Refining a minibinder against Bacillus subtilis YqfT

The target, from the uncharacterized protein YqfT: MILFQRIILQRLNQATADDLLKYSKQYGISLTRSQAVEVANLLYGKNVNIFNESERMRLLKQVETITSKETAQTVNELFKQFTS

The starting binder, 64 residues long: LEEKLEELESFAAYFYRNGNSFPGEIVKEFVPIIRERAESGDASEEEEEEEEEEALEFLRELLQ

Predicted starting complex, target first:
Amino acid sequence: MILFQRIILQRLNQATADDLLKYSKQYGISLTRSQAVEVANLLYGKNVNIFNESERMRLLKQVETITSKETAQTVNELFKQFTS
Amino acid sequence: LEEKLEELESFAAYFYRNGNSFPGEIVKEFVPIIRERAESGDASEEEEEEEEEEALEFLRELLQ
């Protein structure tokens, strides 16, 4: 599954705050525009590999700091659906 | 090859109708790449079918 995963990662690497706000509404995640900007900065151009457990957990910890433990936990559960 | 690509596009349409555009956006990028690789001979049909099958499995899990 190299190509399909690569496309997912490329889209995350280019994610904007507007993209994150759109996806958060679709998945029922509470995210302000300010939080979306900060999270997008964690992803944009960083080549984060969410399919790698260590990189995913590091990202989720940063997301927790920006948002909340509950939001980060919800995002983690969502990532598990994509990465299982 | 063509049958699995059509199935992927059907999944994409389903997700769009249900308000979840992300999987459909991925499929729209995936399908043209696979078609181009198959036509150019960069990869065998077996390799492309394997990629398609794994993509379908991913989408089926997401539905759960």

The site centres on a hydrophobic patch formed by target L3, F4, I7, I8 and F82, bordered by the more polar R11, K22, Y23, Q26 and Y27. Every structure and binding outcome here comes from computation, with no experiment behind it.

The binder covers the patch with F22, I26 and F30 from helix 2 and A55, F58 and L62 from helix 3. Its E25 and E29 form salt bridges with target R11, while its N20 and S21 hydrogen-bond to target Y27 and Q26, respectively. Each round mutates the incumbent, the best design so far. Residues belong to the binder unless marked as the target's.

For G19N+F58I, in round 1, the model expects binding to fall sharply. Loop residue G19 originally grazes target Q26, and F58 rests against target F4, I8 and F82. The mutant cannot be placed reliably, so contacts cannot assign blame, and the starting design remains the incumbent.

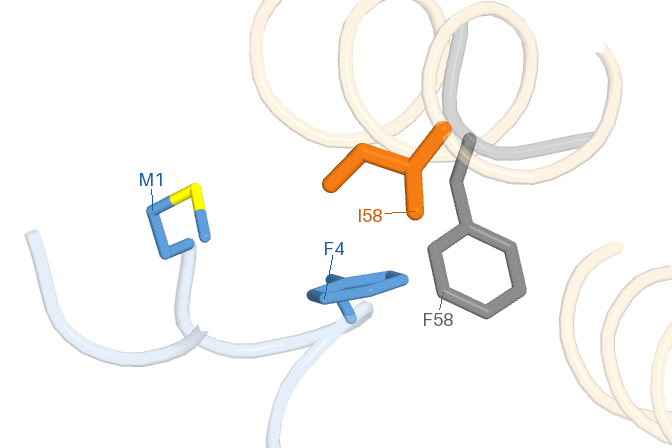
F58I near target M1 and F4, with the old binder overlaid on the new pose, the old side chain gray, the new orange and target residues blue. Throughout, dashed lines are the polar contacts of just the one model drawn; some don't hold up in repeat predictions, and the text doesn't count them.

With I26V+E51Q+E61R+L62I, the round 2 binder is predicted to grip better, and it becomes the incumbent. The smaller V26 keeps target F4, I7 and I8 but leaves target R11. On helix 3, Q51 preserves a hydrogen bond to the backbone of target L3 while shedding a charge, I62 still meets target F82, and R61 replaces a hydrogen bond to target S84 with packing. No single mutation can claim the gain.

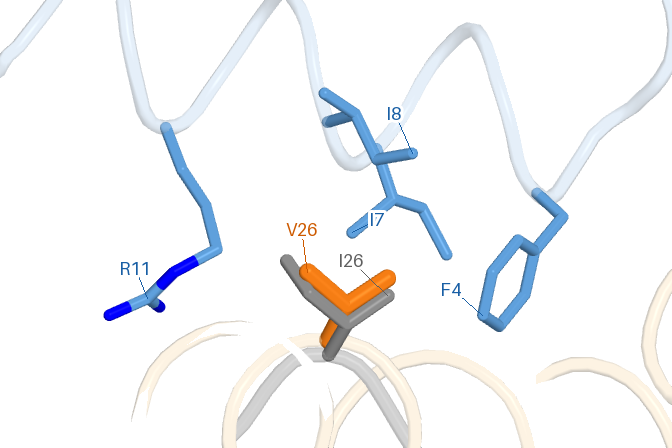
I26V among target F4, I7, I8 and R11.

In round 3, the modelled effect of G19N+E54Y is to weaken binding greatly. E54, on helix 3, lies against target I2 in the incumbent. With a bulky ring there and the loop glycine replaced, no dependable pose emerges, and the pair is dropped.

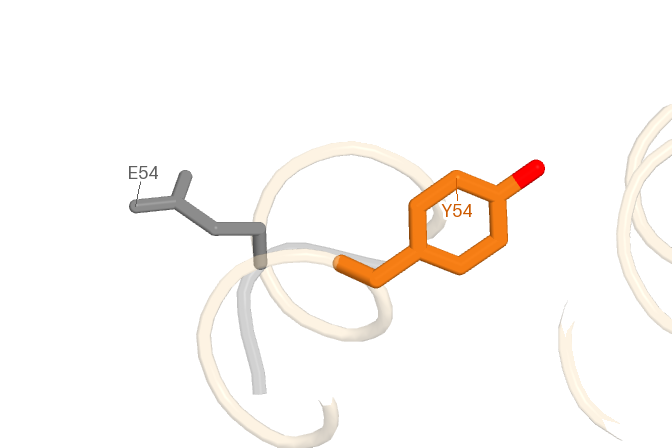
E54Y, with the old binder overlaid on the new pose and no target residue close enough to draw.

Should the binder carry E25D+F58I, as in round 4, its predicted affinity rises, and both mutations are kept. The shorter D25 retains the salt bridge to target R11 but gives up target K22 and Y23. I58 holds target F4 and F82 while releasing target I8 and F51, and nearby R61 and I62 now reach target Q81. Trimming the ring may let helix 3 settle differently, though neither mutation is tested alone.

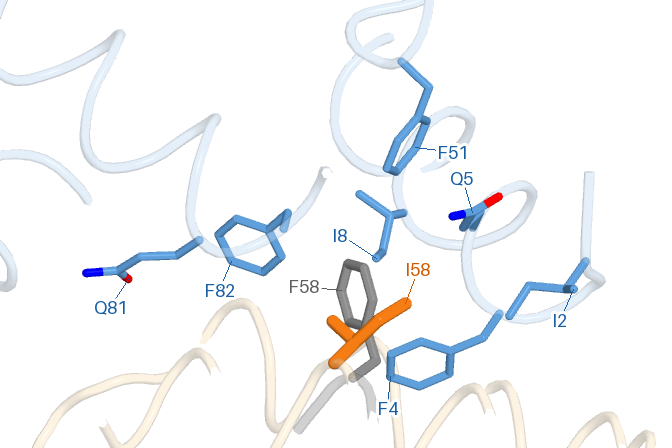
F58I with target F4, I8, F51, Q81 and F82.

For G19T+D25L, round 5 predicts a steep fall in binding, with no trustworthy pose. The incumbent's G19 makes a backbone hydrogen bond to target Q26, which a branched threonine might disturb, and leucine cannot reproduce the salt bridge from D25 to target R11. Either could matter, and neither is kept.

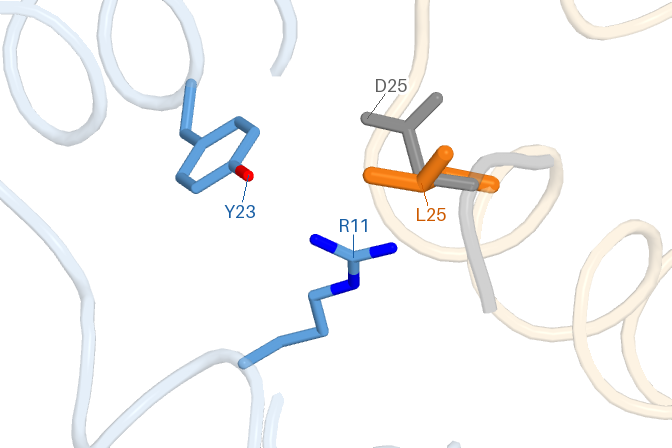
D25L beside target R11 and Y23.

With E29W+F30L+A55V+R61Q, in round 6, the computed grip is far worse. Tryptophan removes a charge partner of target R11, L30 and V55 reshape the surface facing target F4, and Q61 replaces the arginine bonded to the backbone of target Q81. The pose is too uncertain to separate these effects, and the incumbent stands.

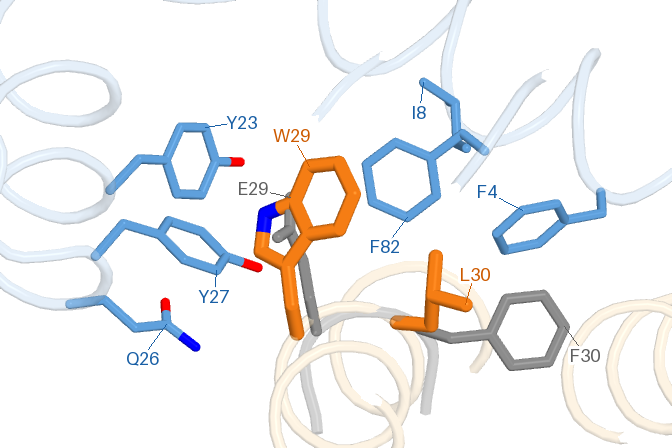
E29W and F30L near target F4, I8, Y23 and Y27, with the old binder overlaid on the new pose.

What N20L+P23G+E54W+I62L does to predicted binding in round 7 is weaken it severely, leaving no reliable pose. Leucine lacks the amide with which N20 can bond to target Y27, and glycine may loosen the start of helix 2. The other mutations alter residues touching target I2, Q81 and F82. All are discarded.

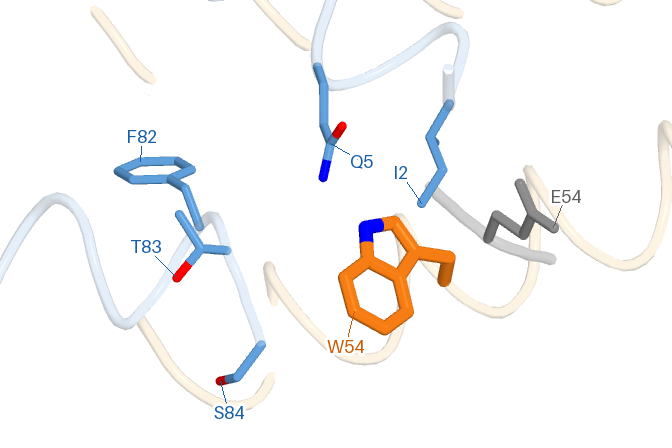
E54W with target I2, Q5, F82, T83 and S84.

Should the binder carry F30L alone, as in round 8, its expected affinity rises, and this design takes over. Leucine touches target L3, F4 and I7 just as phenylalanine does. R37 and Q51 gain packing against target L3 as I33 loses it, and D25 gains a hydrogen bond to target Y23. A smaller hydrophobic side chain plausibly lets its neighbours seat better.

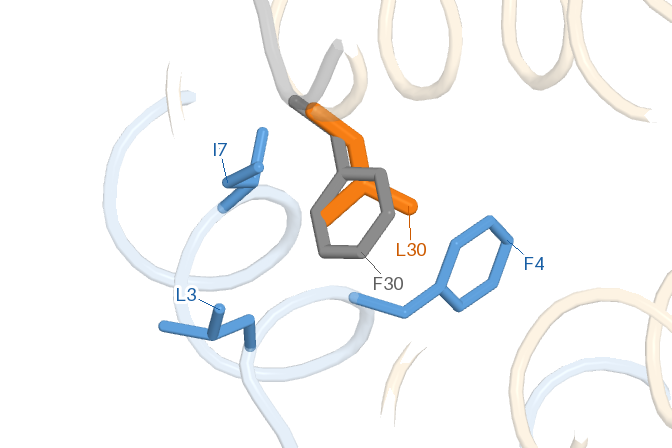
F30L against target L3, F4 and I7.

For F22M+V27Y+E29R+Q51R, in round 9, the model expects binding to drop heavily and finds no convincing pose. The set removes the ring lying against target I8, Y23 and F82, adds bulk near target F4 and puts a positive charge by target L3. E29R also turns a partner of target R11 into a likely source of repulsion. The incumbent stays.

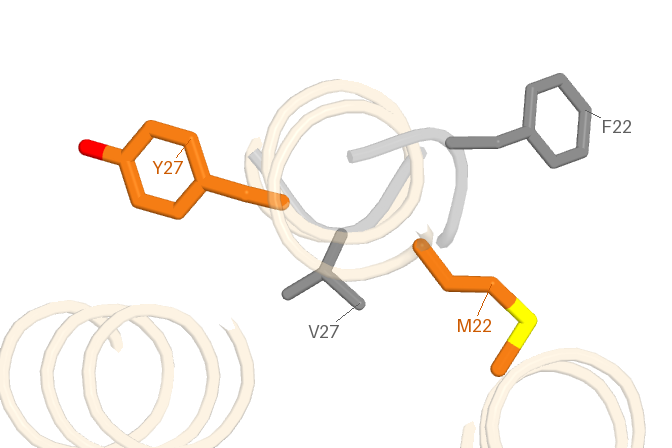
F22M and V27Y, with the old binder overlaid on the new pose and no target residue in drawing range.

With Q51E, the round 10 binder is predicted to grip far worse, so glutamine remains. Both residues touch target I2 and L3 and bond to the latter's backbone, but amid shifts elsewhere R37, A55 and I58 lose target L3, F4 and T83, respectively. Since the side chains are nearly the same shape, a likely cost is stripping water from a charged group beside a hydrophobic surface.

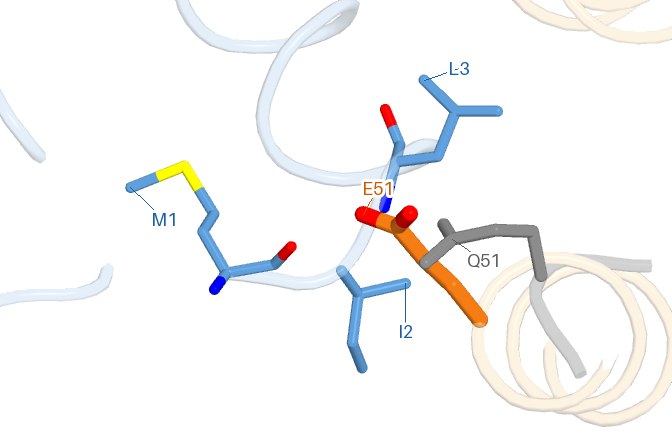
Q51E beside target M1, I2 and L3.

In round 11, V26A+R37M+I58V+Q64S greatly weakens modelled binding and is rejected. V26 and I58 both cover target F4, R37 touches target L3, and the terminal Q64 has no steady partner. Shrinking the central side chains may leave gaps, but there is no dependable pose to confirm this.

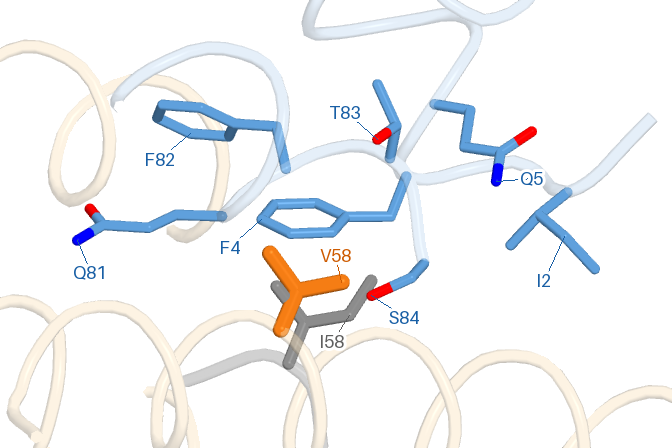
I58V with target F4, F82, T83 and S84.

Should the binder carry E48F, as in round 12, its computed affinity falls a long way, and the incumbent holds. E48, on helix 3, only brushes target L3, and phenylalanine finds no lasting contact. Farther off, N20 loses packing with target Y27, and S21 its backbone bond to target Q26. The local contacts do not explain so large a loss.

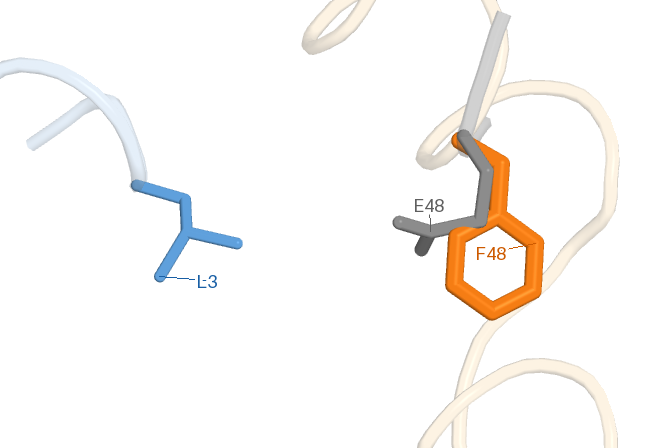
E48F near target L3.

For G19N+E54Y, retried on the current incumbent in round 13, the model again expects binding to plunge. G19 still skims target Q26 and E54 still meets target I2, while the mutant has no reliable placement. The intervening gains do not rescue this pair.

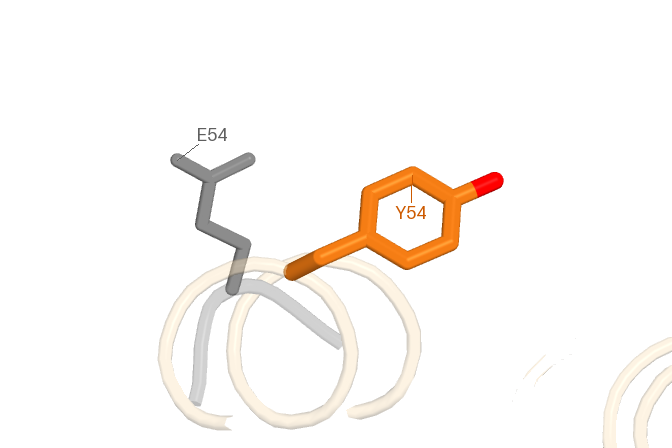
E54Y, with the old binder superimposed on the new pose and no target residue near enough to show.

With I62F, in round 14, the predicted grip is much poorer, and isoleucine stays. The ring keeps target F82 and adds target Y27 and Q81, but N20 stops packing against target Y27 and S21 loses its hydrogen bonds to target Q26. The larger side chain appears to win contacts by disturbing the polar edge of the interface.

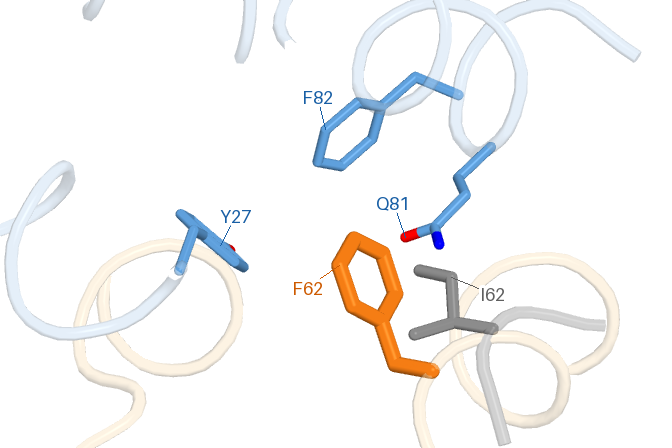
I62F among target Y27, Q81 and F82.

What S44T+E57S does to computed binding in round 15 is strengthen it slightly, enough to carry both forward. Neither position 44, in a loop, nor 57, on helix 3, steadily touches the target before or after. D25 trades packing against target R11 for a salt bridge to target K22, and I62 regains target Q81, so any benefit is probably indirect.

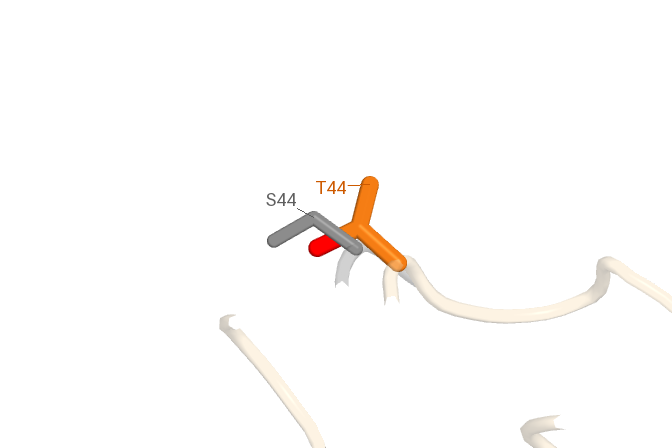
S44T, with no target residue close enough to draw.

Should the binder carry V27F, as in round 16, its expected affinity falls steeply, and valine is retained. V27, on helix 2, only just reaches target F4, and the mutant yields no credible pose. The ring may crowd the interface or the binder's own helices.

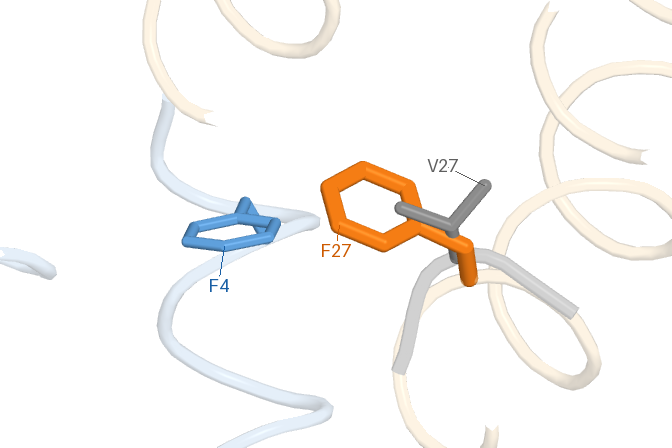
V27F near target F4.

For L30F+Q51E+I58F+I62L, which restores starting residues in round 17, the model expects a large drop in binding. The rings at 30 and 58 add target F4 and I8, respectively, yet F22 loses target F82 and D25 loses target K22 and Y23. Q51E is harmful by itself in round 10, so the rings need not be responsible. The incumbent is unchanged.

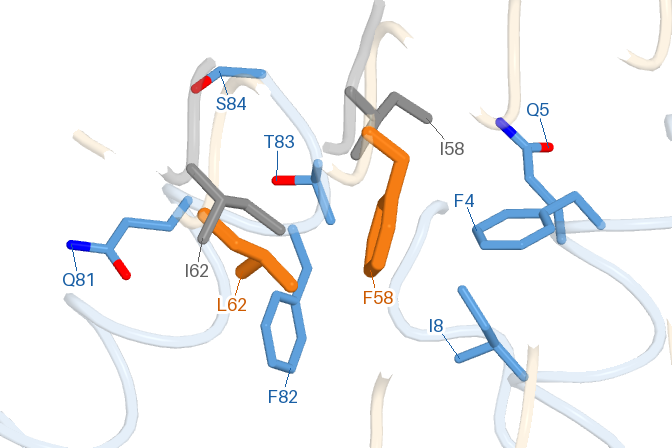
I58F and I62L with target F4, I8, Q81 and F82.

With G19N alone, the round 18 binder is predicted to grip slightly better, and the mutation is kept. Asparagine packs against target Q26, which glycine hardly reaches. D25 exchanges target K22 and Y23 for packing against target R11, and R37 no longer sits near the like-charged target R6. The losses in rounds 1, 3 and 13 therefore seem to depend on the accompanying mutation or the surrounding sequence.

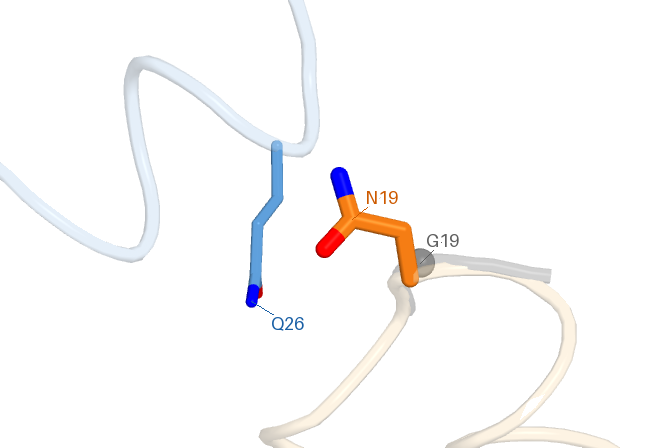
G19N beside target Q26.

This last incumbent is the best design, with a confidently modelled interface and far better predicted binding than the start. It carries G19N+E25D+I26V+F30L+S44T+E51Q+E57S+F58I+E61R+L62I.

Its sequence: LEEKLEELESFAAYFYRNNNSFPGDVVKELVPIIRERAESGDATEEEEEEQEEEALSILRRILQ

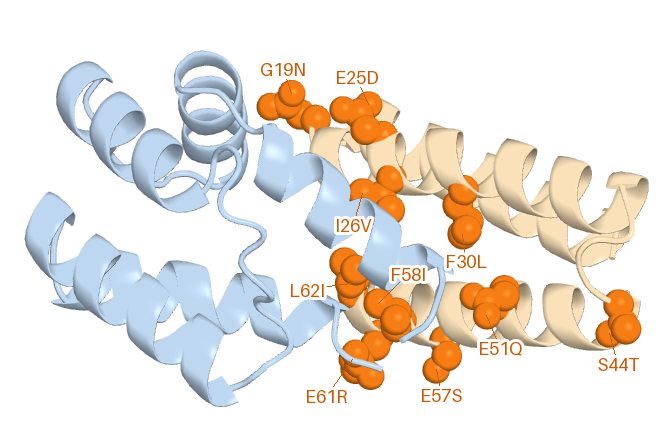
The final complex, with the target pale blue, the binder pale orange and side chains that differ from the start as orange spheres.

Against this target, the predictions favor medium-sized aliphatic side chains over the hydrophobic patch: V26 and L30 around target F4 and I7, and I58 and I62 on target F82, alongside the aromatic F22. At the rim they favor acidic D25 and E29 facing target R11, small polar residues at 19 to 21 for target Q26 and Y27, and R61 bonding to the backbone of target Q81 and T83. Position 51 does best with a neutral amide against the backbone of target L3. Single mutations support L30, Q51, I62 and, modestly, N19; the other preferences rest on grouped mutations and modelled contacts.

The predictions disfavor glutamate at 51 and phenylalanine at 27, 48 or 62. Less certainly, they warn against aromatics at 54, removing the acids at 25 and 29, and shrinking 26 and 58 further. They favor side chains that fit the patch while preserving its polar border, even where a larger residue would touch more of the target.